Scientist: The surface this nanobody covers on a bacterial thioesterase consists of a short, lysine-bearing helix near the N-terminus, its flanking loops, and part of another helix and loop.

The target sequence is: MFNSKVTIKSLNKLRNNMVGHVGIEFLEVSEGFIKASMPVDERTTQPFGLLHGGASVVLAETLCSVGALLHIDQEDQVAVGQEINANHIKSVKNGLVYGEAKAIHMGKKTHVWETRIVDEENQLICISRMTVAIITKKK

The starting binder is: QVQLQESGGGLVQAGGSLRLSCAASGSTFSIFAMGWYRQAPGKQRELVAVIVLRMTSYADSVKGRFTISRDNAKNTVYLQMDSLRPEDTAVYYCNAESEGGPEYEYWGQGTQVTVSS

This is the structural model for those sequences.
Amino acid sequence: MFNSKVTIKSLNKLRNNMVGHVGIEFLEVSEGFIKASMPVDERTTQPFGLLHGGASVVLAETLCSVGALLHIDQEDQVAVGQEINANHIKSVKNGLVYGEAKAIHMGKKTHVWETRIVDEENQLICISRMTVAIITKKK
Amino acid sequence: QVQLQESGGGLVQAGGSLRLSCAASGSTFSIFAMGWYRQAPGKQRELVAVIVLRMTSYADSVKGRFTISRDNAKNTVYLQMDSLRPEDTAVYYCNAESEGGPEYEYWGQGTQVTVSS
Repeated sequence: MFNSKVTIKSLNKLRNNMVGHVGIEFLEVSEGFIKASMPVDERTTQPFGLLHGGASVVLAETLCSVGALLHIDQEDQVAVGQEINANHIKSVKNGLVYGEAKAIHMGKKTHVWETRIVDEENQLICISRMTVAIITKKK
Repeated sequence: QVQLQESGGGLVQAGGSLRLSCAASGSTFSIFAMGWYRQAPGKQRELVAVIVLRMTSYADSVKGRFTISRDNAKNTVYLQMDSLRPEDTAVYYCNAESEGGPEYEYWGQGTQVTVSS
């Protein structure tokens, strides 16, 4: 069930955490889809000055976790990351990267989301897949 | 439209506690986010705490001392303020976001919180 009333403006208020610390900004949200940008700078680069592969995973994790949360009944359920994998395709030195996560499967117990991360020239930087566990709260 | 009414402000000694409430009325069905901002004299209004559905975020200056909570059935948001400091003195404004129309955001009139030494 998609919470269609939530806006990117409201999501971007949730910033005093890792999402805000690495500069992730939500750009678009809709049913089965969520998009954000992340800067390539001192917050997200590894010691040789390239985008840290782990930072790409933070972006993917964030998109899939928030995406899943927007598609469950948060009164009765929670979404918890269970597994994430990533393949890093191309290095990036500066600018922004853009992540788009799409729901592949939204079941009662699990979601599977796939994230594509691209640079400003729309070249693939990272492809990722995440399994999110959907847990019913005890009443 | 949505109307917001804050309550619970007042004067309190440093180290004390207050609980603010903000009740939403009117076309409240579409409210998905509520929060608290504050503005001290001569300062810009700053976000104190926000709740979007059940996700929360706090300003660094209040983490560990303030807790936001929401009763969705009543469209009411609360701010429990513990270990209050003189620096928390400000007018506290309730904010709500709802779906629909070009105006997404609503503000209360504010409630004064004054923390004395």

How do they meet?

Colleague: Every structure and outcome here is a prediction, with no binding measurement behind it. Numbering runs sequentially along each chain, without an antibody scheme. The binder's CDR1 lies against target Lys5, Val6 and Thr7. Its CDR2 covers target Leu14, reaching Asn16 on one side and Gln74 on the other, while CDR3 glutamates pair with target Lys9 and Lys13.

Scientist: Each round mutates the incumbent, the best binder so far. Do Met55Val and Ala59Ser make the association less stable?

Colleague: Yes, it is predicted to become less stable. In CDR2, Met55 reaches target Leu14 and Leu69, whereas the shorter valine reaches only Leu14. Position 59 just grazes target Asn16 either way. Lost reach is a plausible cause, though the mutations aren't separated.

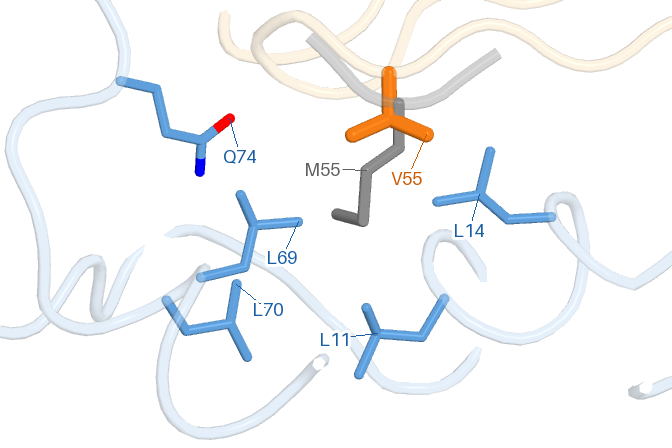
Met55Val is shown with the old side chain gray, the new one orange, and target residues, including Leu14 and Leu69, blue. Here and below, any dashes link polar atoms that lie close in one sampled model; the text follows the consensus of the predictions, so the two can differ.

Scientist: How do Phe32Val and Leu53Gly affect the favourability of binding?

Colleague: Predicted favourability goes down sharply. Valine at 32 keeps target Lys5 and Val6 but loses Thr7 and Ser10. Glycine at 53 gives up target Asn3 and Val6 and hardly meets Gln74. Both remove nonpolar bulk, probably leaving this patch poorly covered.

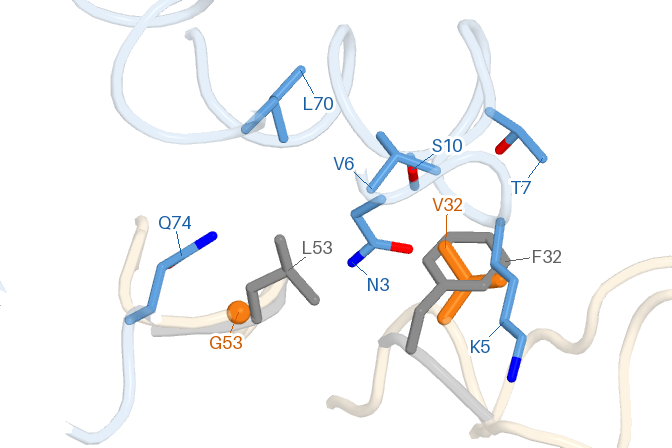
Phe32Val and Leu53Gly appear with target Asn3, Val6, Ser10 and Gln74.

Scientist: If Ser57Pro were the only difference, would binding remain the same?

Colleague: No, predicted binding would decrease greatly. Ser57 rests on target Leu14 and hydrogen-bonds to the Asn16 backbone. The variant can't be placed reliably, but proline lacks a hydrogen-bond donor and may distort CDR2.

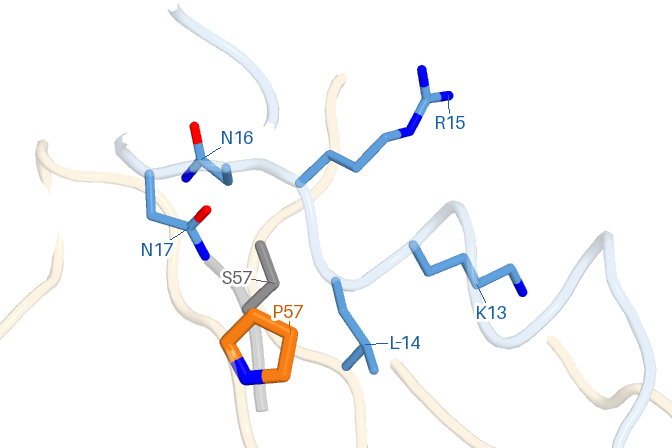
Ser57Pro appears with target Leu14 and Asn16.

Scientist: Do Arg54Tyr and Ser57Asn destabilise the association?

Colleague: No, the modelled association becomes more stable, making this the incumbent. Tyr54 keeps a backbone hydrogen bond to target Gln74 and lies against Glu75. It gives up arginine's salt bridge to Glu75, but also its possible repulsion from target Lys137. Asn57 preserves the bond to the target's Asn16 backbone and adds packing there. Either mutation could be responsible.

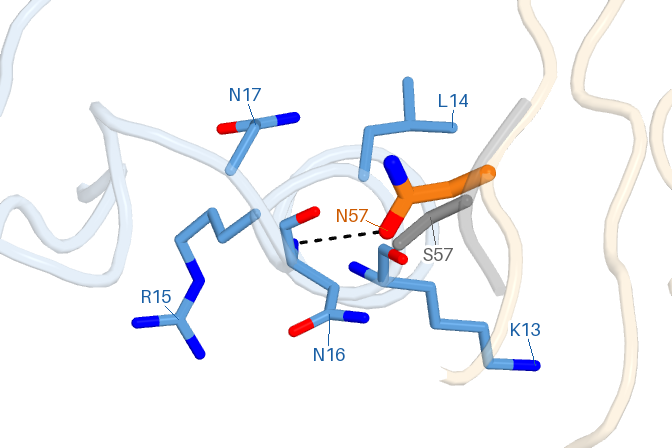
Ser57Asn is shown beside target Leu14 and Asn16.

Scientist: What happens to favourability with Tyr54Arg and Asn57Thr?

Colleague: It is computed to fall steeply. Arg54 recovers the salt bridge with target Glu75, but the backbone bond to Gln74 disappears. Thr57 touches target Leu14 while losing hold of Asn16. The salt bridge apparently can't compensate.

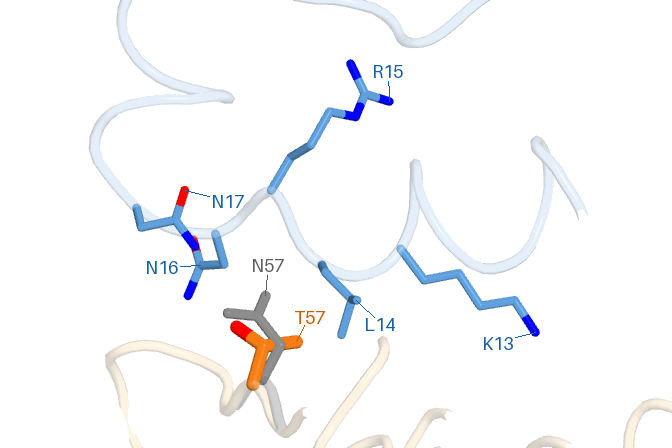
Asn57Thr appears with target Leu14 and Asn16.

Scientist: Would binding stay the same with Asn57Tyr and Tyr104Phe?

Colleague: No, it is expected to decrease greatly, and no dependable binding geometry emerges. Tyr104 in CDR3 has no lasting target contact to lose, so I suspect the ring at 57 fits poorly beside target Leu14 and Asn16, though that isn't isolated.

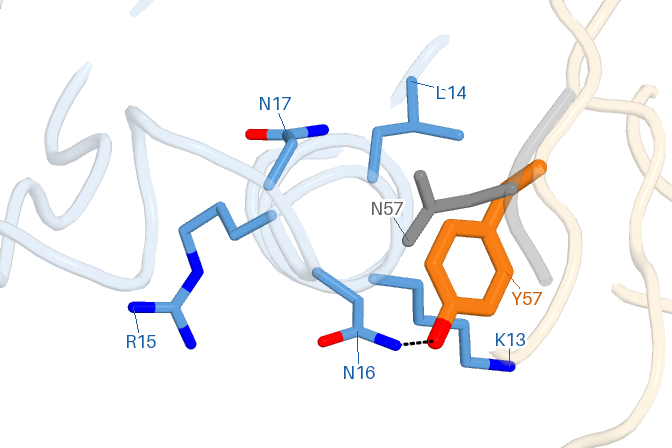
Asn57Tyr is drawn with target Leu14 and Asn16.

Scientist: Does Thr56Ile make the association less stable?

Colleague: No, predicted stability is about the same, and the incumbent stays. Either side chain merely brushes target Leu14, so extra hydrophobicity seems to have little to work on.

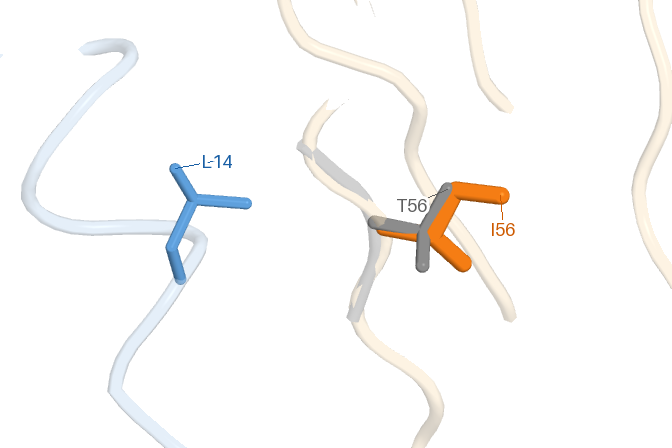
Thr56Ile appears with target Leu14.

Scientist: How does favourability respond to Phe32Trp and Tyr104Leu?

Colleague: It is essentially unaffected in the predictions, so neither is kept. Trp32 covers target Lys5, Val6 and Ser10 as phenylalanine does, and adds Thr7. Position 104 still makes no steady contact. The larger ring seems tolerated.

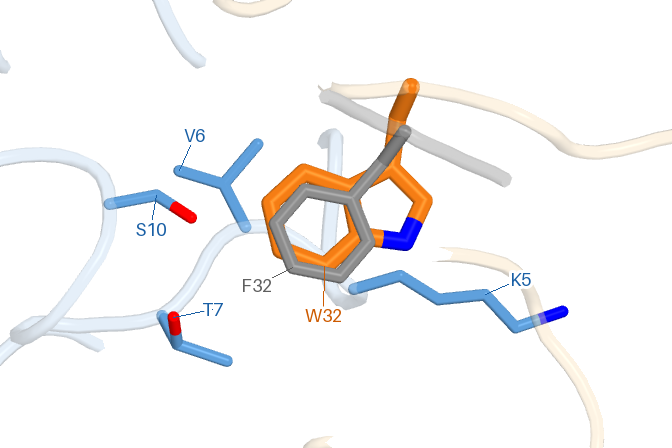
Phe32Trp is shown with target Lys5, Val6, Thr7 and Ser10.

Scientist: With only Leu53Phe and Tyr54Val, would binding be unchanged?

Colleague: No, predicted binding would decrease. Phe53 adds target Leu70, and Val54 trades target Glu75 for Leu69 while keeping its backbone bond to Gln74. Binder Val52 meanwhile loses target Val6. The rearranged packing may simply fit less well.

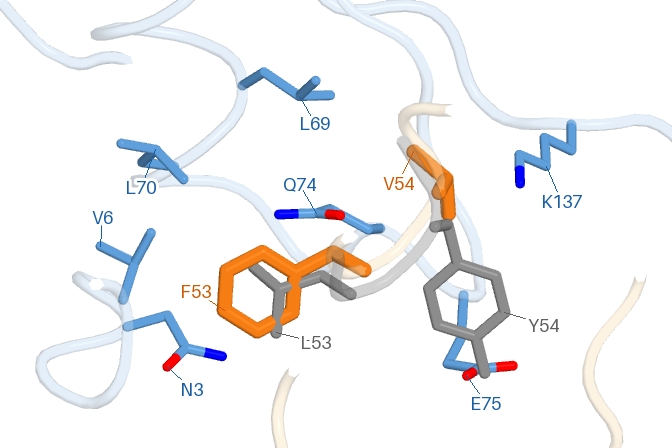
Leu53Phe and Tyr54Val appear with target Leu69, Leu70, Gln74 and Glu75.

Scientist: Does Val50Leu destabilise the complex?

Colleague: Yes, the modelled complex becomes less stable. Both side chains sit against target Lys13, but binder Glu105 loses its salt bridges to target Lys9 and Lys13. The longer leucine may crowd this spot.

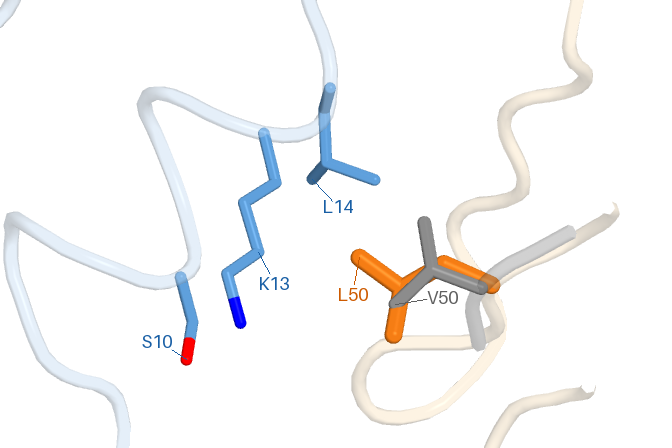
Val50Leu appears with target Ser10, Lys13 and Leu14.

Scientist: How is favourability affected by Glu99Gly?

Colleague: It is predicted to go up, giving a new incumbent. In CDR3, Glu99 leans on target Lys5, whereas glycine only skims Thr7. Binder Glu105 also loses its bridge to target Lys13. These contacts don't explain the gain.

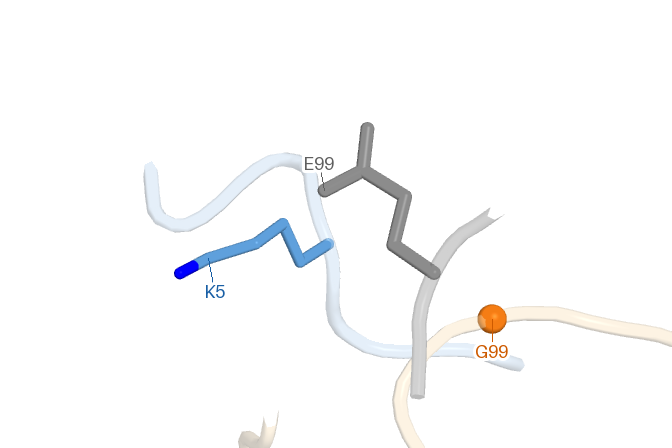
Glu99Gly is drawn with target Lys5.

Scientist: If Leu53Val and Asn95Ser were the only differences, would binding hold steady?

Colleague: No, predicted binding would increase, and both carry forward. Val53 keeps target Asn3 and Gln74 but releases Val6, and position 95 loses its faint touch on target Lys13. Binder Glu103 now meets target Thr7, and Glu105 regains its bridge to Lys13. CDR3 may settle better, though neither mutation can be credited alone.

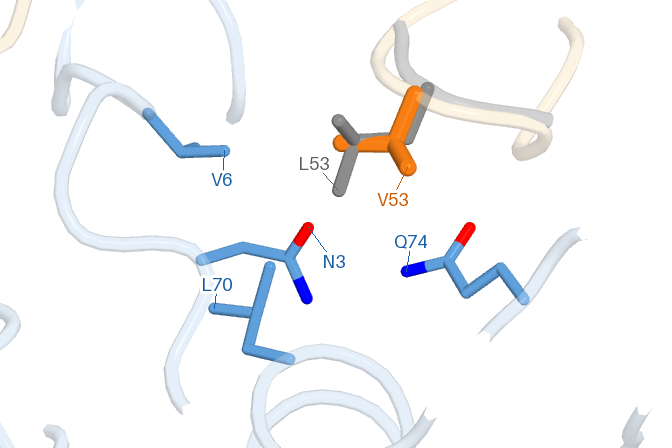
Leu53Val appears with target Asn3, Val6 and Gln74.

Scientist: Do Phe32Tyr and Tyr58Ile make the association less stable?

Colleague: Yes, far less stable by prediction. Tyr32 replaces packing against target Thr7 with a hydrogen bond, Ile58 retains the backbone bond to target Asn16, and binder Asn57 even gains contacts. Nothing there clearly explains the drop, but burying a hydroxyl or removing the ring at 58 might be costly.

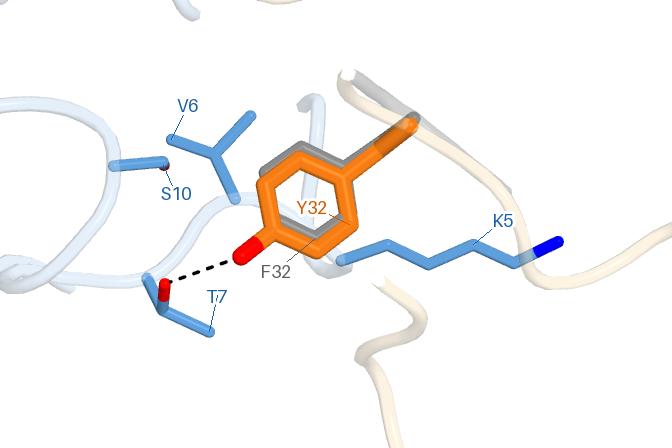
Phe32Tyr is shown with target Lys5, Val6, Thr7 and Ser10.

Scientist: What does Val50Leu do to favourability in this incumbent?

Colleague: Computed favourability goes down again. Leucine still contacts target Lys13, and binder Val53 loses target Asn3. The salt bridges survive this time, so poor fit is a likelier shared explanation than their loss.

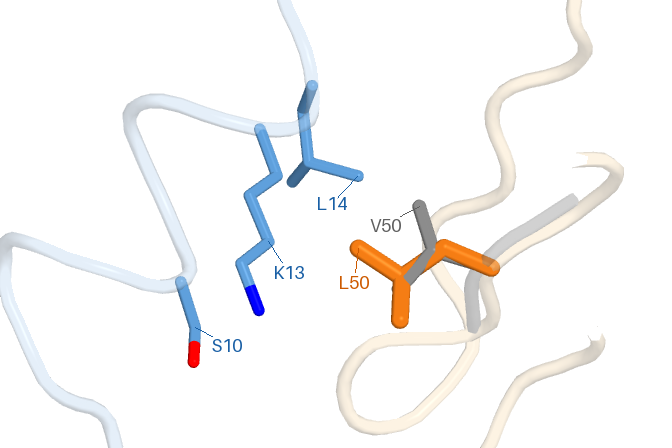
Val50Leu is drawn beside target Ser10, Lys13 and Leu14.

Scientist: Would binding remain the same with Phe29Tyr and Val50Lys?

Colleague: No, it is expected to drop sharply, and the binder's placement becomes uncertain. Phe29 bonds to target Lys5 through its backbone, which tyrosine could also do. Lys50 would put a long, positive side chain beside target Lys13, making it the likelier, though unproven, cause.

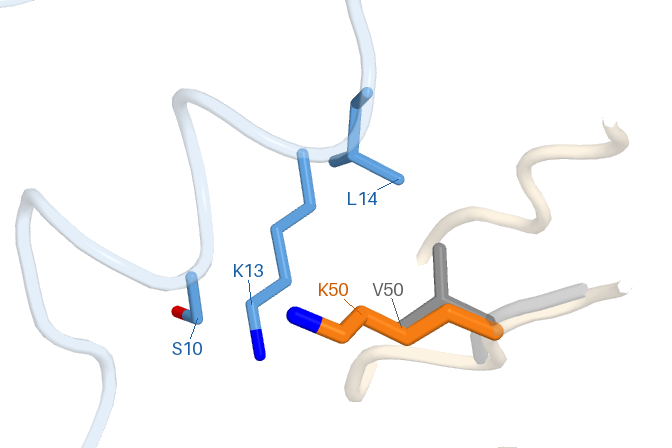
Val50Lys, laid onto the earlier design's pose, appears with target Ser10, Lys13 and Leu14.

Scientist: Do Tyr54Arg and Gly99Ser destabilise the association?

Colleague: Yes, predicted stability falls, so the incumbent stays. Arg54 keeps the backbone bond to target Gln74 and forms a salt bridge with Glu75. Ser99 touches target Lys5, while binder Val53 loses target Asn3. The contacts leave the cause unclear.

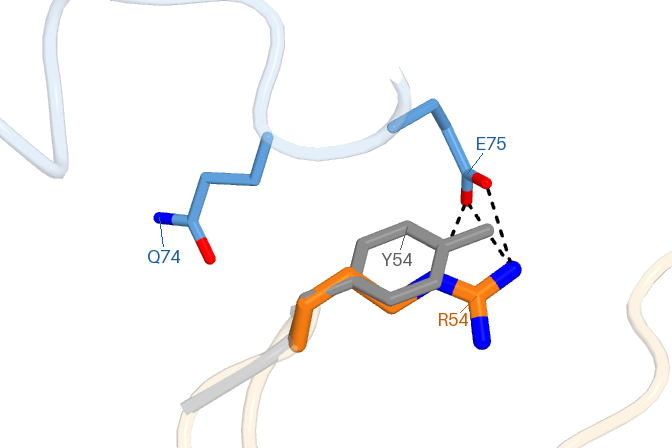
Tyr54Arg appears with target Gln74 and Glu75.

Scientist: Which design is best overall?

Colleague: The one carrying Leu53Val, Arg54Tyr, Ser57Asn, Asn95Ser and Glu99Gly. It is predicted to bind far better than the start, with a confidently modelled interface.

Its sequence is: QVQLQESGGGLVQAGGSLRLSCAASGSTFSIFAMGWYRQAPGKQRELVAVIVVYMTNYADSVKGRFTISRDNAKNTVYLQMDSLRPEDTAVYYCSAESGGGPEYEYWGQGTQVTVSS

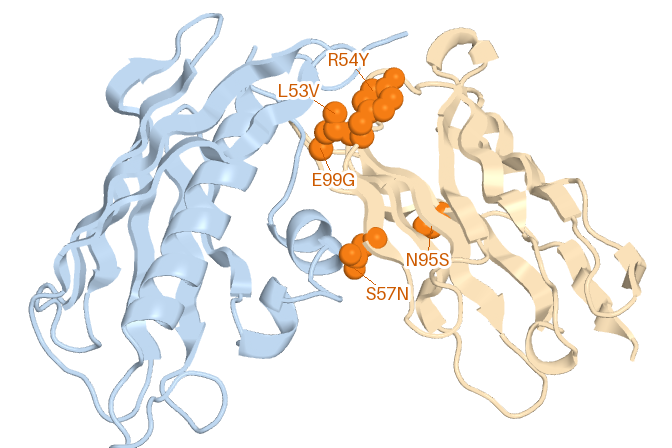
The whole final complex shows the target pale blue, the binder pale orange, and side chains differing from the start as orange spheres.

Scientist: So what does this target want from a binder?

Colleague: The predictions favour a closely fitted CDR2: compact Val50 against target Lys13, Val52 and Met55 over target Leu14, and Val53 with Tyr54 around target Gln74. At 57 they favour a small hydrogen-bonding side chain that reaches the target's Asn16 backbone, as asparagine does.

Elsewhere, they favour phenylalanine or tryptophan at 32 over target Lys5 and Val6, and glycine at 99. Binder Tyr37, Glu97 and Glu105 supply polar partners for target Lys13, although none is varied.

They argue against leucine or lysine at 50 and proline at 57. With less certainty, since these come in paired mutations, they also disfavour threonine or tyrosine at 57, arginine at 54, shortening Met55, stripping bulk from both 32 and 53, and combining Tyr32 with Ile58. An added salt bridge or hydrogen bond is no guarantee of better predicted binding.